# Fitting a minibinder to a Bacteroidota MPN domain

A site that mixes strand, helix and loop poses a double chemical problem. Its polar groups need hydrogen-bond partners once water is displaced, while its hydrophobic side chains need a surface of matching shape. The target here, an MPN domain-containing protein from Bacteroidota, presented such a site to a 92-residue minibinder. All complexes were modeled, and all binding outcomes were predictions drawn from those models rather than measurements.

Target sequence: MPIRKSGAVDCRGDVCDPRLIFQTAILAHASSIILSHSHPSGNTKPSAADISLTKRMVEPGRLLEIQVLDHLIITVDGCTSMADDGLM

Starting binder: QNNVDIEVEIKPSPDGKTLDVTFILREKGSKKPLSKPAAVEPPFYDPNDPKGKGPLPKNKPPKKLSPDTGVSVVPIDKNGKATITYRNPKAQ

Modelled complex:
């Protein structure tokens, strides 16, 4: 699915664009970032989309010197770390 | 290669309606709070589970640093911490 690029913002909340994430991190002067999200169901397992996004960000982060430290899935009882699970 | 330890604390509010999720970043060697700038990307929803009532952000986003993206980050403070408040999906 293409990401909307018109002047109207697509606020689905489930679309992440690595360019926008890094743009914001650069403007915040961050030298590293943590990605996080919740699954509305409470499921702790990363989706294929979660894994794909995370993997796509690691090498550009190294190039930009904005290290992607982890991608965490947050639930009421804990979190799943994609770095600890070898999914990055 | 990752010289940062990440700890996550999840604390329900006293009324049980929200969860405070605190990310704590420390340098691995010294265990001191991370002093270099870092940020937490606010959560986004899984497109494959749009019906759930999982944790949702309730914090106001930080001041937008990119005027047209709609994306903001939560900076890590001087103590190496960032807190994001979510709705508790188990709240009654």
């Amino acid at each position: 699915m293409p990401i909307r690029k018109s002047g109207a913002v697509d606020c689905r909340g489930d679309v992440c664009d690595p360019r926008l994430i890094f743009q914001t991190a650069i403007l915040a002067h961050a030298s590293s970032i943590i990605l996080s999200h919740s699954h509305p169901s409470g499921n702790t397992k990363p989706s294929a989309a979660d894994i794909s996004l995370t993997k796509r960000m690691v090498e550009p982060g190294r190039l930009l010197e904005i290290q992607v430290l982890d991608h965490l899935i947050i639930t009421v009882d804990g979190c799943t770390s994609m770095a600890d699970d070898g999914l990055m | 290669q990752n010289n940062v330890d990440i700890e996550v604390e999840i604390k329900p509010s006293p009324d049980g309606k929200t969860l405070d999720v605190t990310f704590i970043l420390r340098e691995k060697g010294s265990k001191k709070p991370l002093s270099k700038p870092a940020a937490v990307e606010p959560p986004f929803y899984d497109p494959n589970d749009p019906k759930g009532k999982g944790p949702l952000p309730k914090n106001k986003p930080p001041k937008k640093l990119s005027p047209d993206t709609g994306v903001s980050v939560v900076p890590i403070d001087k103590n190496g911490k960032a807190t994001i408040t979510y709705r508790n999906p188990k709240a009654q």

Each mutant was built on the current lead, initially the starting binder, and compared with it. Mutations always refer to the binder.

## E41→K/L65→E

E41, in the binder's third strand, lay against target I21 and L35 and hydrogen-bonded through its backbone to target I34 and S36. Loop residue L65 grazed target T24 and L27.

The mutant ranked about the same and was not kept. The binder shifted, K41 only brushed target S36, and E65 had no steady partner. Perhaps neither charge suited the hydrophobic surroundings of position 41.

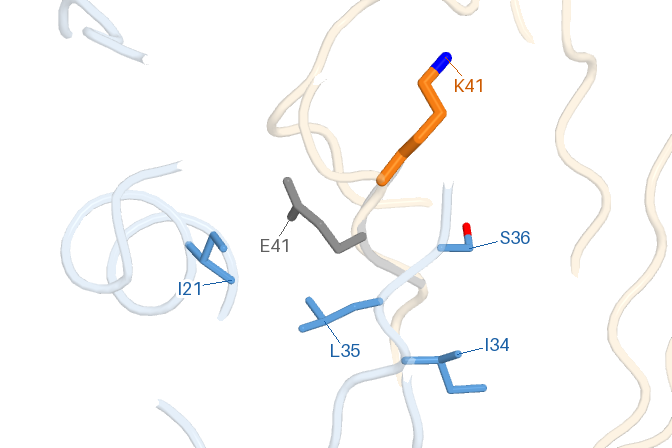
E41→K, with the old side chain in gray, the new one in orange, and target I21, I34, L35 and S36 in blue. Only one of the repeated predictions is pictured each time, with dashes for its possible hydrogen bonds; the text goes by what most predictions agree on, which may be fewer bonds.

## A39→T/G52→D

A39 paired its backbone with target strand residues S32 and I34, while G52, in a loop, lightly touched target P40.

The ranking hardly moved, and the current lead stayed. In a shifted pose, T39 retained only the pairing with target I34, and D52 still skimmed target P40. Neither polar side chain appeared to add a useful interaction.

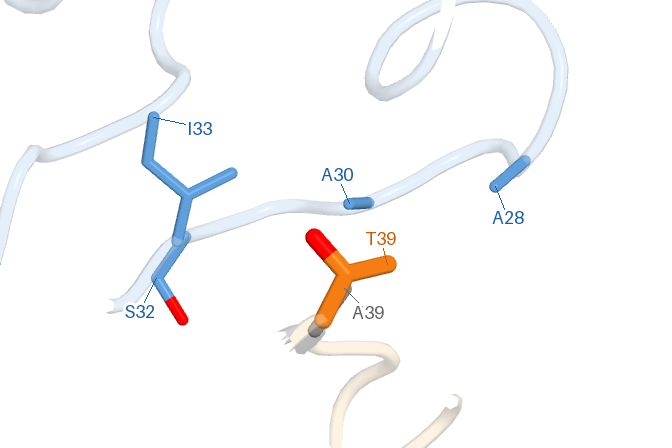
A39→T beside target A28, A30, S32 and I33.

## I6→A/P37→M

I6, in the first strand, rested on target I34. P37, just before the third strand, hydrogen-bonded through its backbone to target S31.

This pair ranked worse. The binder could not be placed reliably, so its new contacts were unknown. Alanine may have removed hydrophobic cover, or losing proline may have loosened the approach to the strand.

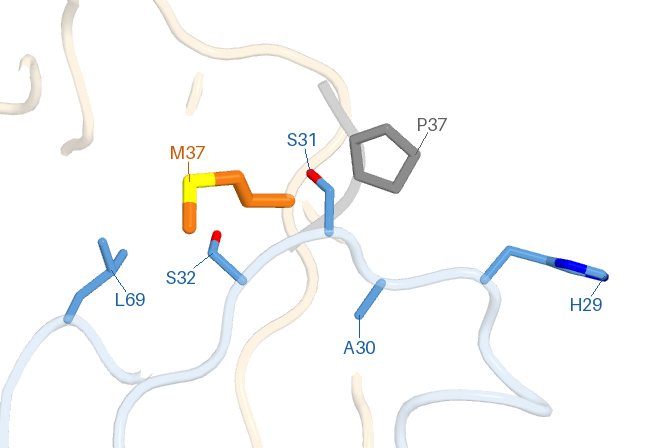
P37→M, laid onto the earlier design's pose, near target H29, A30, S31, S32 and L69.

## V4→D/G54→A

First-strand V4 contacted target L69, whereas loop residue G54 had no consistent target contact.

The mutant ranked worse, and its pose was too uncertain to interpret. Aspartate is a poor strand former and a poor partner for leucine, making it a plausible cause, although G54→A could have contributed.

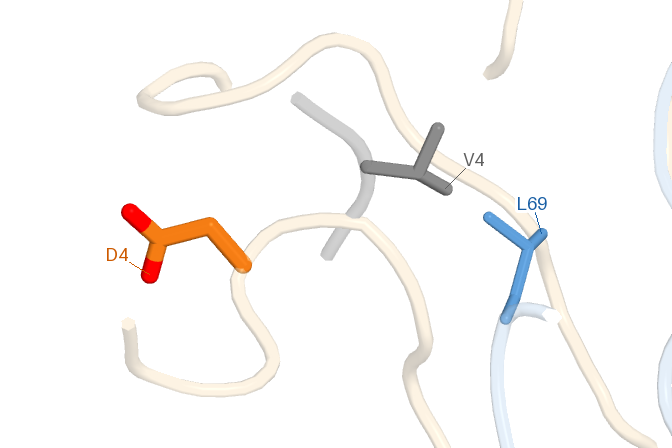
V4→D, laid onto the earlier design's pose, beside target L69.

## E41→L

E41 held a carboxylate beside hydrophobic target I21 and L35, while its main chain bonded to the target strand.

Leucine ranked better and was carried forward. As the pose adjusted, L41 settled against target I21 and I33 and paired its backbone with target I34 and S36. Binder P37 also gained a backbone bond to target S32. A nonpolar side chain probably avoided the cost of stripping water from a charge and let the strands align more fully.

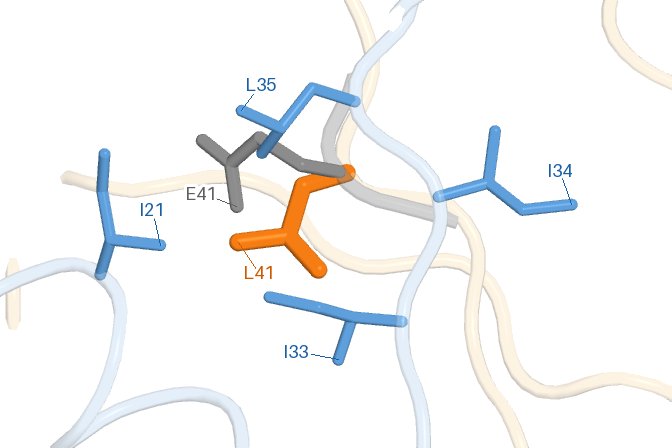
E41→L among target I21, I33, I34 and L35.

## A38→L/Y45→E

Both original residues made only glancing contacts: third-strand A38 with target A30 and S32, and loop residue Y45 with target C11.

Together the mutations ranked worse. Their own contacts remained faint, but the binder moved. Its Y86 reached target I74, while its F23 left target S36 and its P37 lost hydrogen bonds to target S31 and S32. Extra bulk at 38 may have disturbed the pairing, though the new charge was not tested separately.

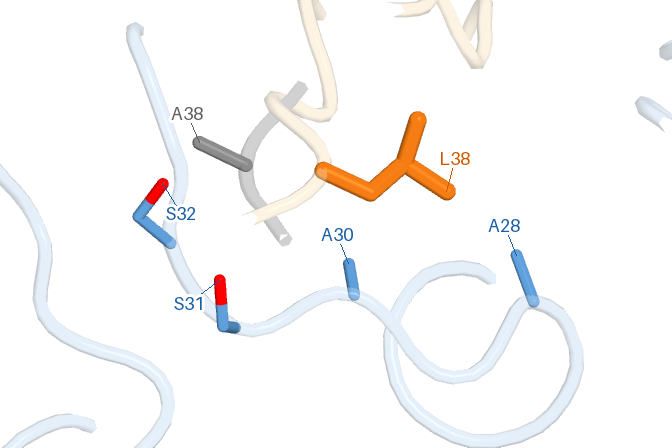
A38→L near target A28, A30, S31 and S32.

## F44→Y

In the current lead, F44 sat in the loop after the third strand, against target C11 and C16.

Adding a hydroxyl left the ranking essentially unchanged, and the mutation was set aside. Y44 made no steady target contact. Binder Y86 gained target I74, while binder I10 and L41 lost target I74 and I21, respectively. The phenylalanine's contacts apparently mattered little, or their loss was offset.

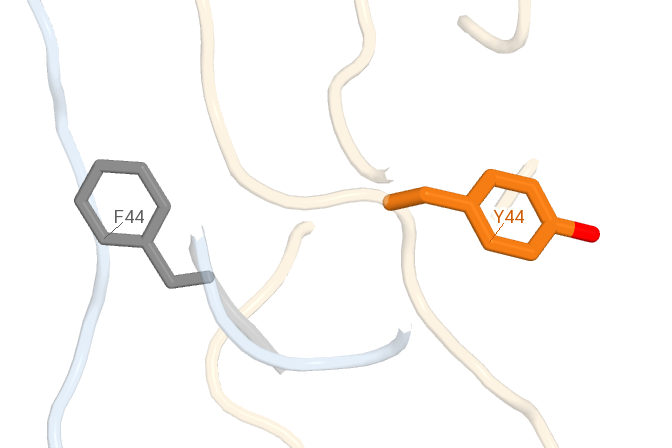
F44→Y, with the old binder laid onto the new pose and no target residue close enough to draw.

## V73→I

V73, in the fourth strand, leaned on T24 in a target helix.

Isoleucine ranked level with valine and was not adopted. It reached target A25 and A28 as well, while binder I10 lost touch with target I74. Covering more of this helix was evidently not enough to help.

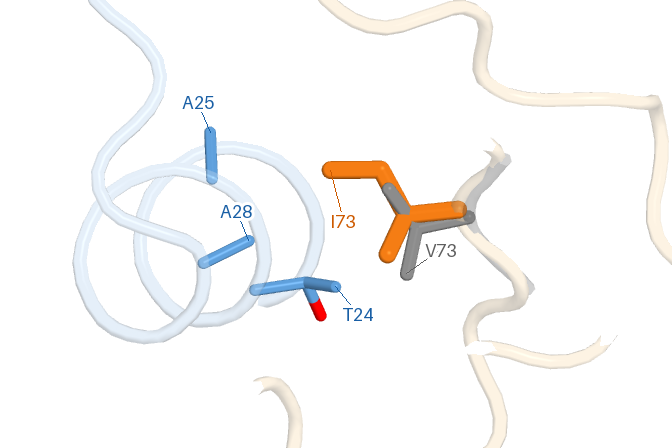
V73→I against target T24, A25 and A28.

## D46→S/T69→N

Of these loop residues, D46 touched target P40, and T69 contacted target Q23 and hydrogen-bonded to target T24.

No clear difference in rank emerged, so the current lead stood. S46 lost contact, while N69 met target L20 and hydrogen-bonded to target Q23 and T24. Surface hydrogen bonds compete with water, which may explain why the added bond brought no net gain.

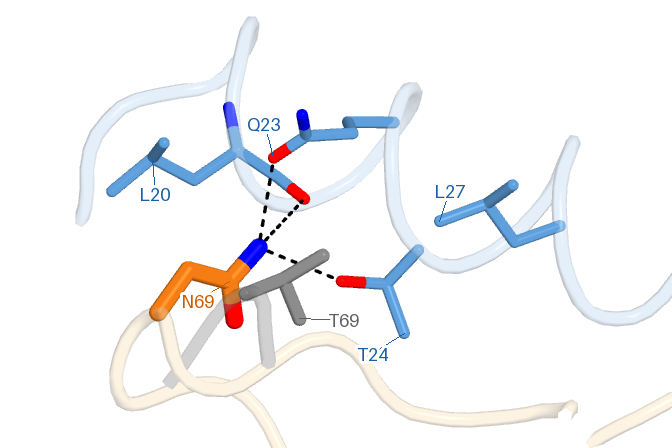
T69→N with target L20, Q23, T24 and L27.

## A38→L/P43→N

At opposite ends of the third strand, A38 skimmed target A30 and S32, and P43 rested against target H37.

The combination ranked worse. L38 now pressed against target S32 and I34, and N43 kept target H37 while adding a backbone bond to target S36. However, binder P37 lost its bond to target S32, and binder I10 left target I74. Crowding at 38 or the loss of proline's rigidity may have outweighed the gains.

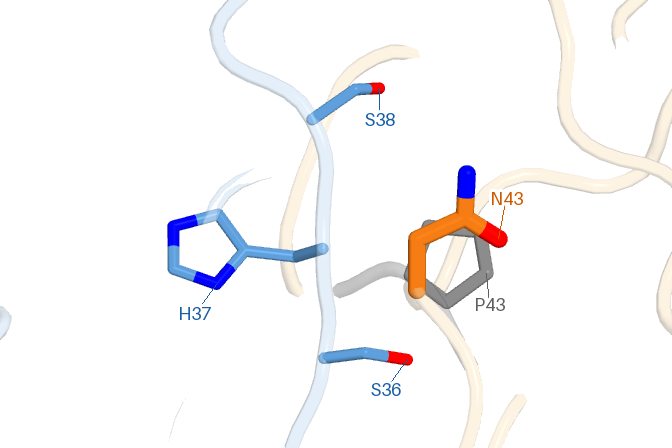
P43→N beside target S36, H37 and S38.

## L41→V/P42→V

The L41 side chain contacted target I21 and I33, while its strand neighbor P42 scarcely reached target S36.

This mutant ranked better and became the current lead. V41 kept the backbone pairing and added target L35, V42 rested against target S36, and binder Y86 met target I74. Binder N2 lost its hydrogen bond to target L69, and binder V40 left target I34. Valine favors extended strands whereas proline disrupts them, so a more regular strand was a likely benefit, though this comparison isolated neither mutation.

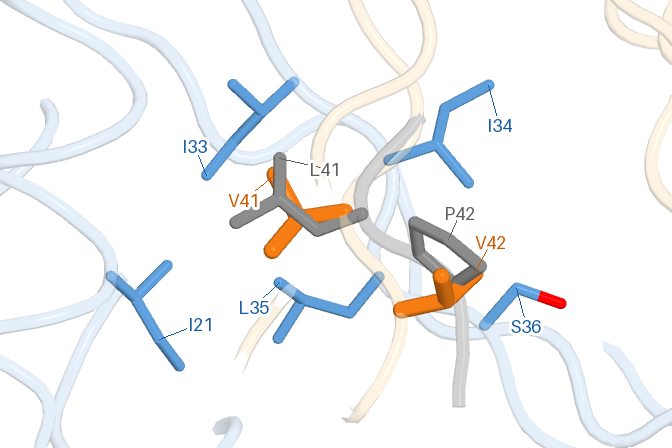
L41→V/P42→V alongside target I21, I33, I34, L35 and S36.

## I6→L/V41→T

I6 covered target I34, and V41 nestled among target I21, I33 and L35.

These modest substitutions ranked far worse. L6 touched target I34 and L72, and binder V40 regained target I34. T41 preserved the strand pairing and added hydrogen bonds, but lost target I21. Threonine resembles valine in shape, so burying its hydroxyl among hydrophobic residues was a likely penalty, although the change at 6 could have shared the blame.

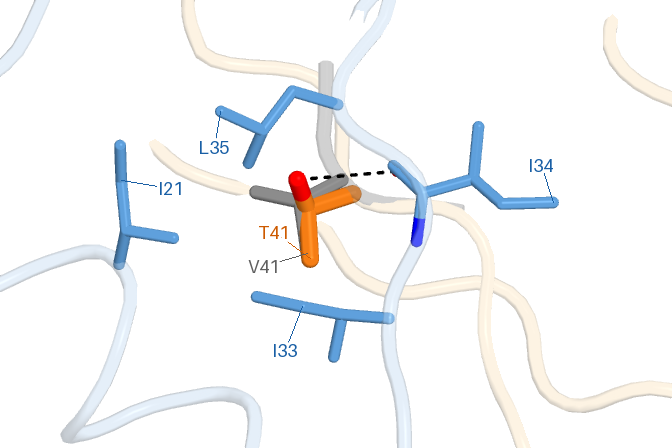
V41→T among target I21, I33, I34 and L35.

## N2→A/A39→K

Near the binder's amino terminus, N2 lay against target L69. A39 supplied backbone bonds to target S32 and I34.

The result ranked far worse. In the displaced binder, A2 only grazed target Q67 and L69, K39 no longer paired with the target strand, and P37 lost its bonds to target S31 and S32. A long, charged side chain probably could not fit where alanine had, though N2→A was not tested alone.

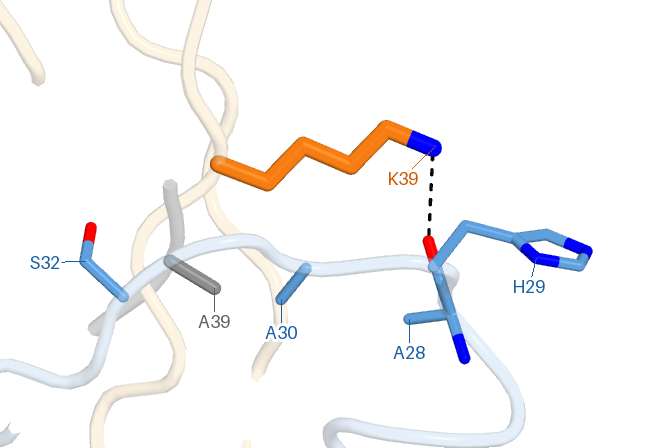
A39→K near target A28, H29, A30 and S32.

## Q1→M/Y86→W

Q1 had no lasting target contact. Y86, in the fifth strand, hydrogen-bonded to target S36 and touched target H37, S38 and I74.

The mutant ranked on a par with the current lead and was dropped. M1 stayed free, W86 kept the packing without the hydrogen bond, and binder V41 lost target I21. Aromatic coverage at 86 may have mattered more than the hydroxyl.

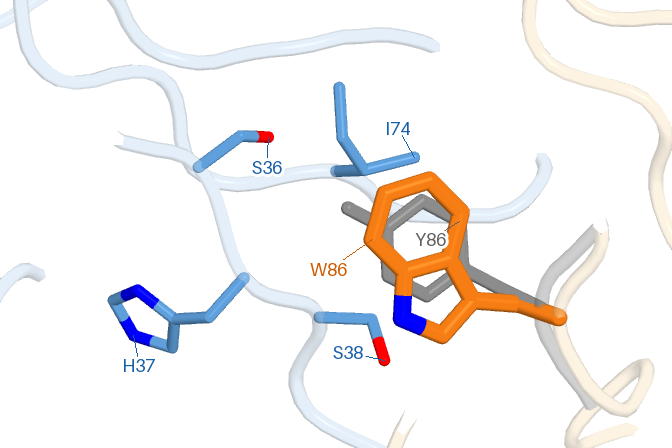
Y86→W with target S36, H37, S38 and I74.

## V41→L/F44→Y

V41 contacted target I21, I33 and L35, while F44 had no steady target partner in this lead.

The pair ranked better, and both mutations were kept. L41 maintained the strand pairing and bridged target I33 to target helix residues I21, T24 and A25. Y44 formed a backbone bond with target C11 and lay against target G13, D14, V15, C16 and H37. Binder T69 and V71 also engaged target C11.

The earlier F44→Y mutant had also carried L41 and Y44, without benefit, and differed from this one only in having P42. Valine at 42 therefore seemed to let the tyrosine reach the target loop.

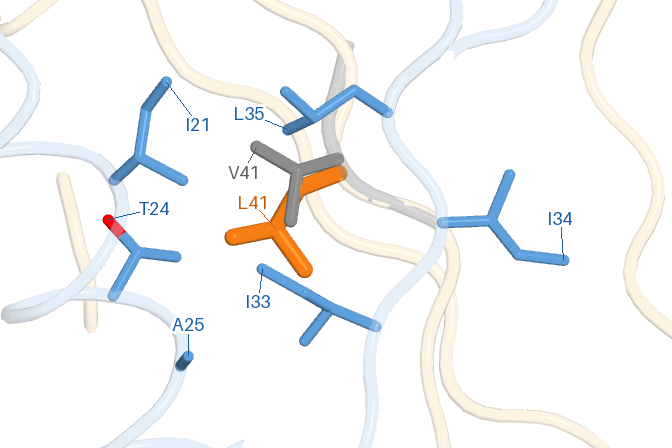
V41→L among target I21, T24, A25, I33, I34 and L35.

## K63→I

K63 occupied a binder loop and made no regular contact with the target.

With isoleucine there, the design ranked worse. I63 reached target T24 and binder L65 traded target L27 for L20, but binder Y44 lost its backbone bond to target C11 and its contact with target H37. The new hydrophobic contact may have rearranged the loops at the expense of more valuable interactions.

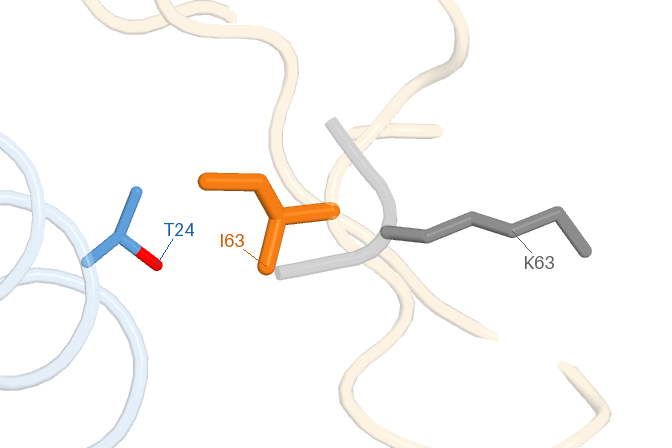
K63→I near target T24, with the old binder laid onto the new pose.

## A38→V

A38 still only brushed target A30 and S32 at the start of the third strand.

Valine ranked worse. It contacted target S32 and L69, and binder P37 settled against target S31, while binder Y44 lost target V15. Those contacts did not clearly explain the decline, but this single mutation, together with both leucine mutants, suggested a preference for a small residue at 38.

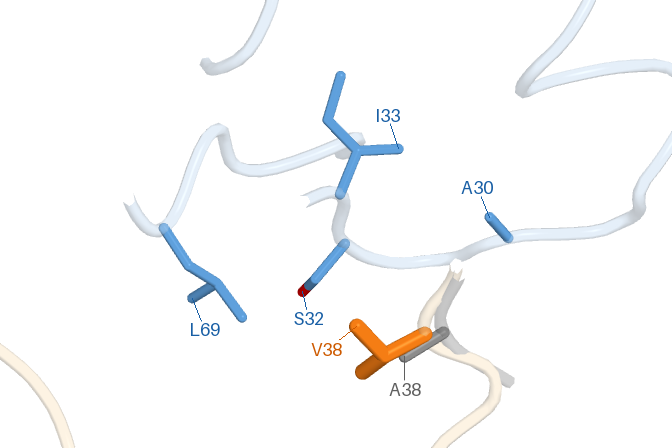
A38→V beside target A30, S32, I33 and L69.

## A39→I/L41→R

A39 and L41 paired their backbones with the target strand, and the leucine side chain lay among target I21, T24, A25 and I33.

This mutant ranked far worse. The pose changed and both positions lost their pairing, leaving I39 against target I34 and R41 just grazing target S36. Binder K36 took over a backbone bond to target S31 from binder P37, and binder L25 left target I34. Charge at 41, bulk at 39, or both probably forced the strands out of alignment.

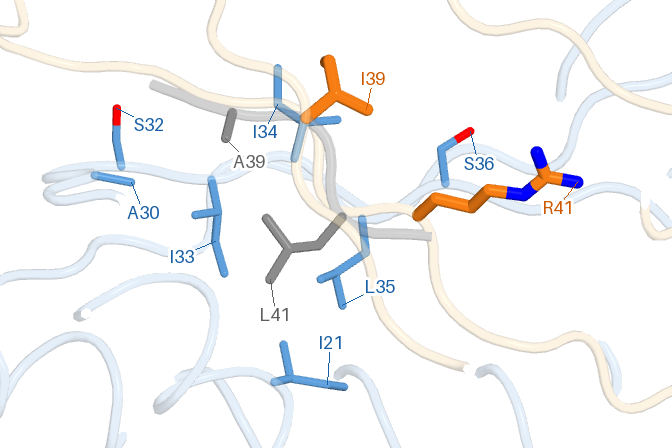
A39→I/L41→R with target I21, A30, S32, I33, I34, L35 and S36.

## The resulting design and what this target wants

The best design overall was the V41→L/F44→Y mutant, which differed from the start by E41→L/P42→V/F44→Y. It ranked far better than the starting binder, and its interface was predicted with confidence.

Final binder: QNNVDIEVEIKPSPDGKTLDVTFILREKGSKKPLSKPAAVLVPYYDPNDPKGKGPLPKNKPPKKLSPDTGVSVVPIDKNGKATITYRNPKAQ

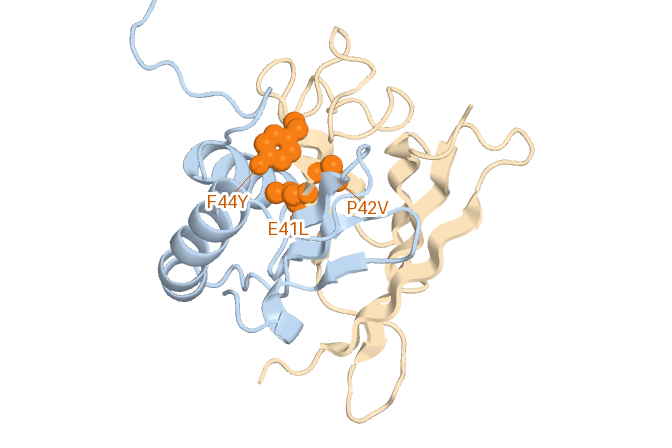
The whole final complex, with the target in pale blue, the binder in pale orange, and the side chains of E41→L/P42→V/F44→Y as orange spheres.

The predictions favored a binder that paired its backbone, at P37, A39 and L41, with target S31, S32, I34 and S36. Position 41 called for an aliphatic side chain to meet target I21 and I33. Valine at 42 combined well with tyrosine at 44, which covered the target loop from C11 to C16. Around this center, hydrophobic binder residues V4, I6, V21, F23 and L25 covered target I34, L69, L72 and I74, and an aromatic ring at 86 met target H37 and S38.

The predictions argued against charged or polar side chains at 41, larger ones at 38, and lysine or isoleucine at 39, although much of that evidence came from paired mutations. They also favored retaining binder V4, I6, P37 and K63, with only K63 tested alone. Extra contacts were no guarantee of stronger predicted binding, and the favored designs kept the strand pairing intact with a nonpolar side chain facing the target's hydrophobic patch.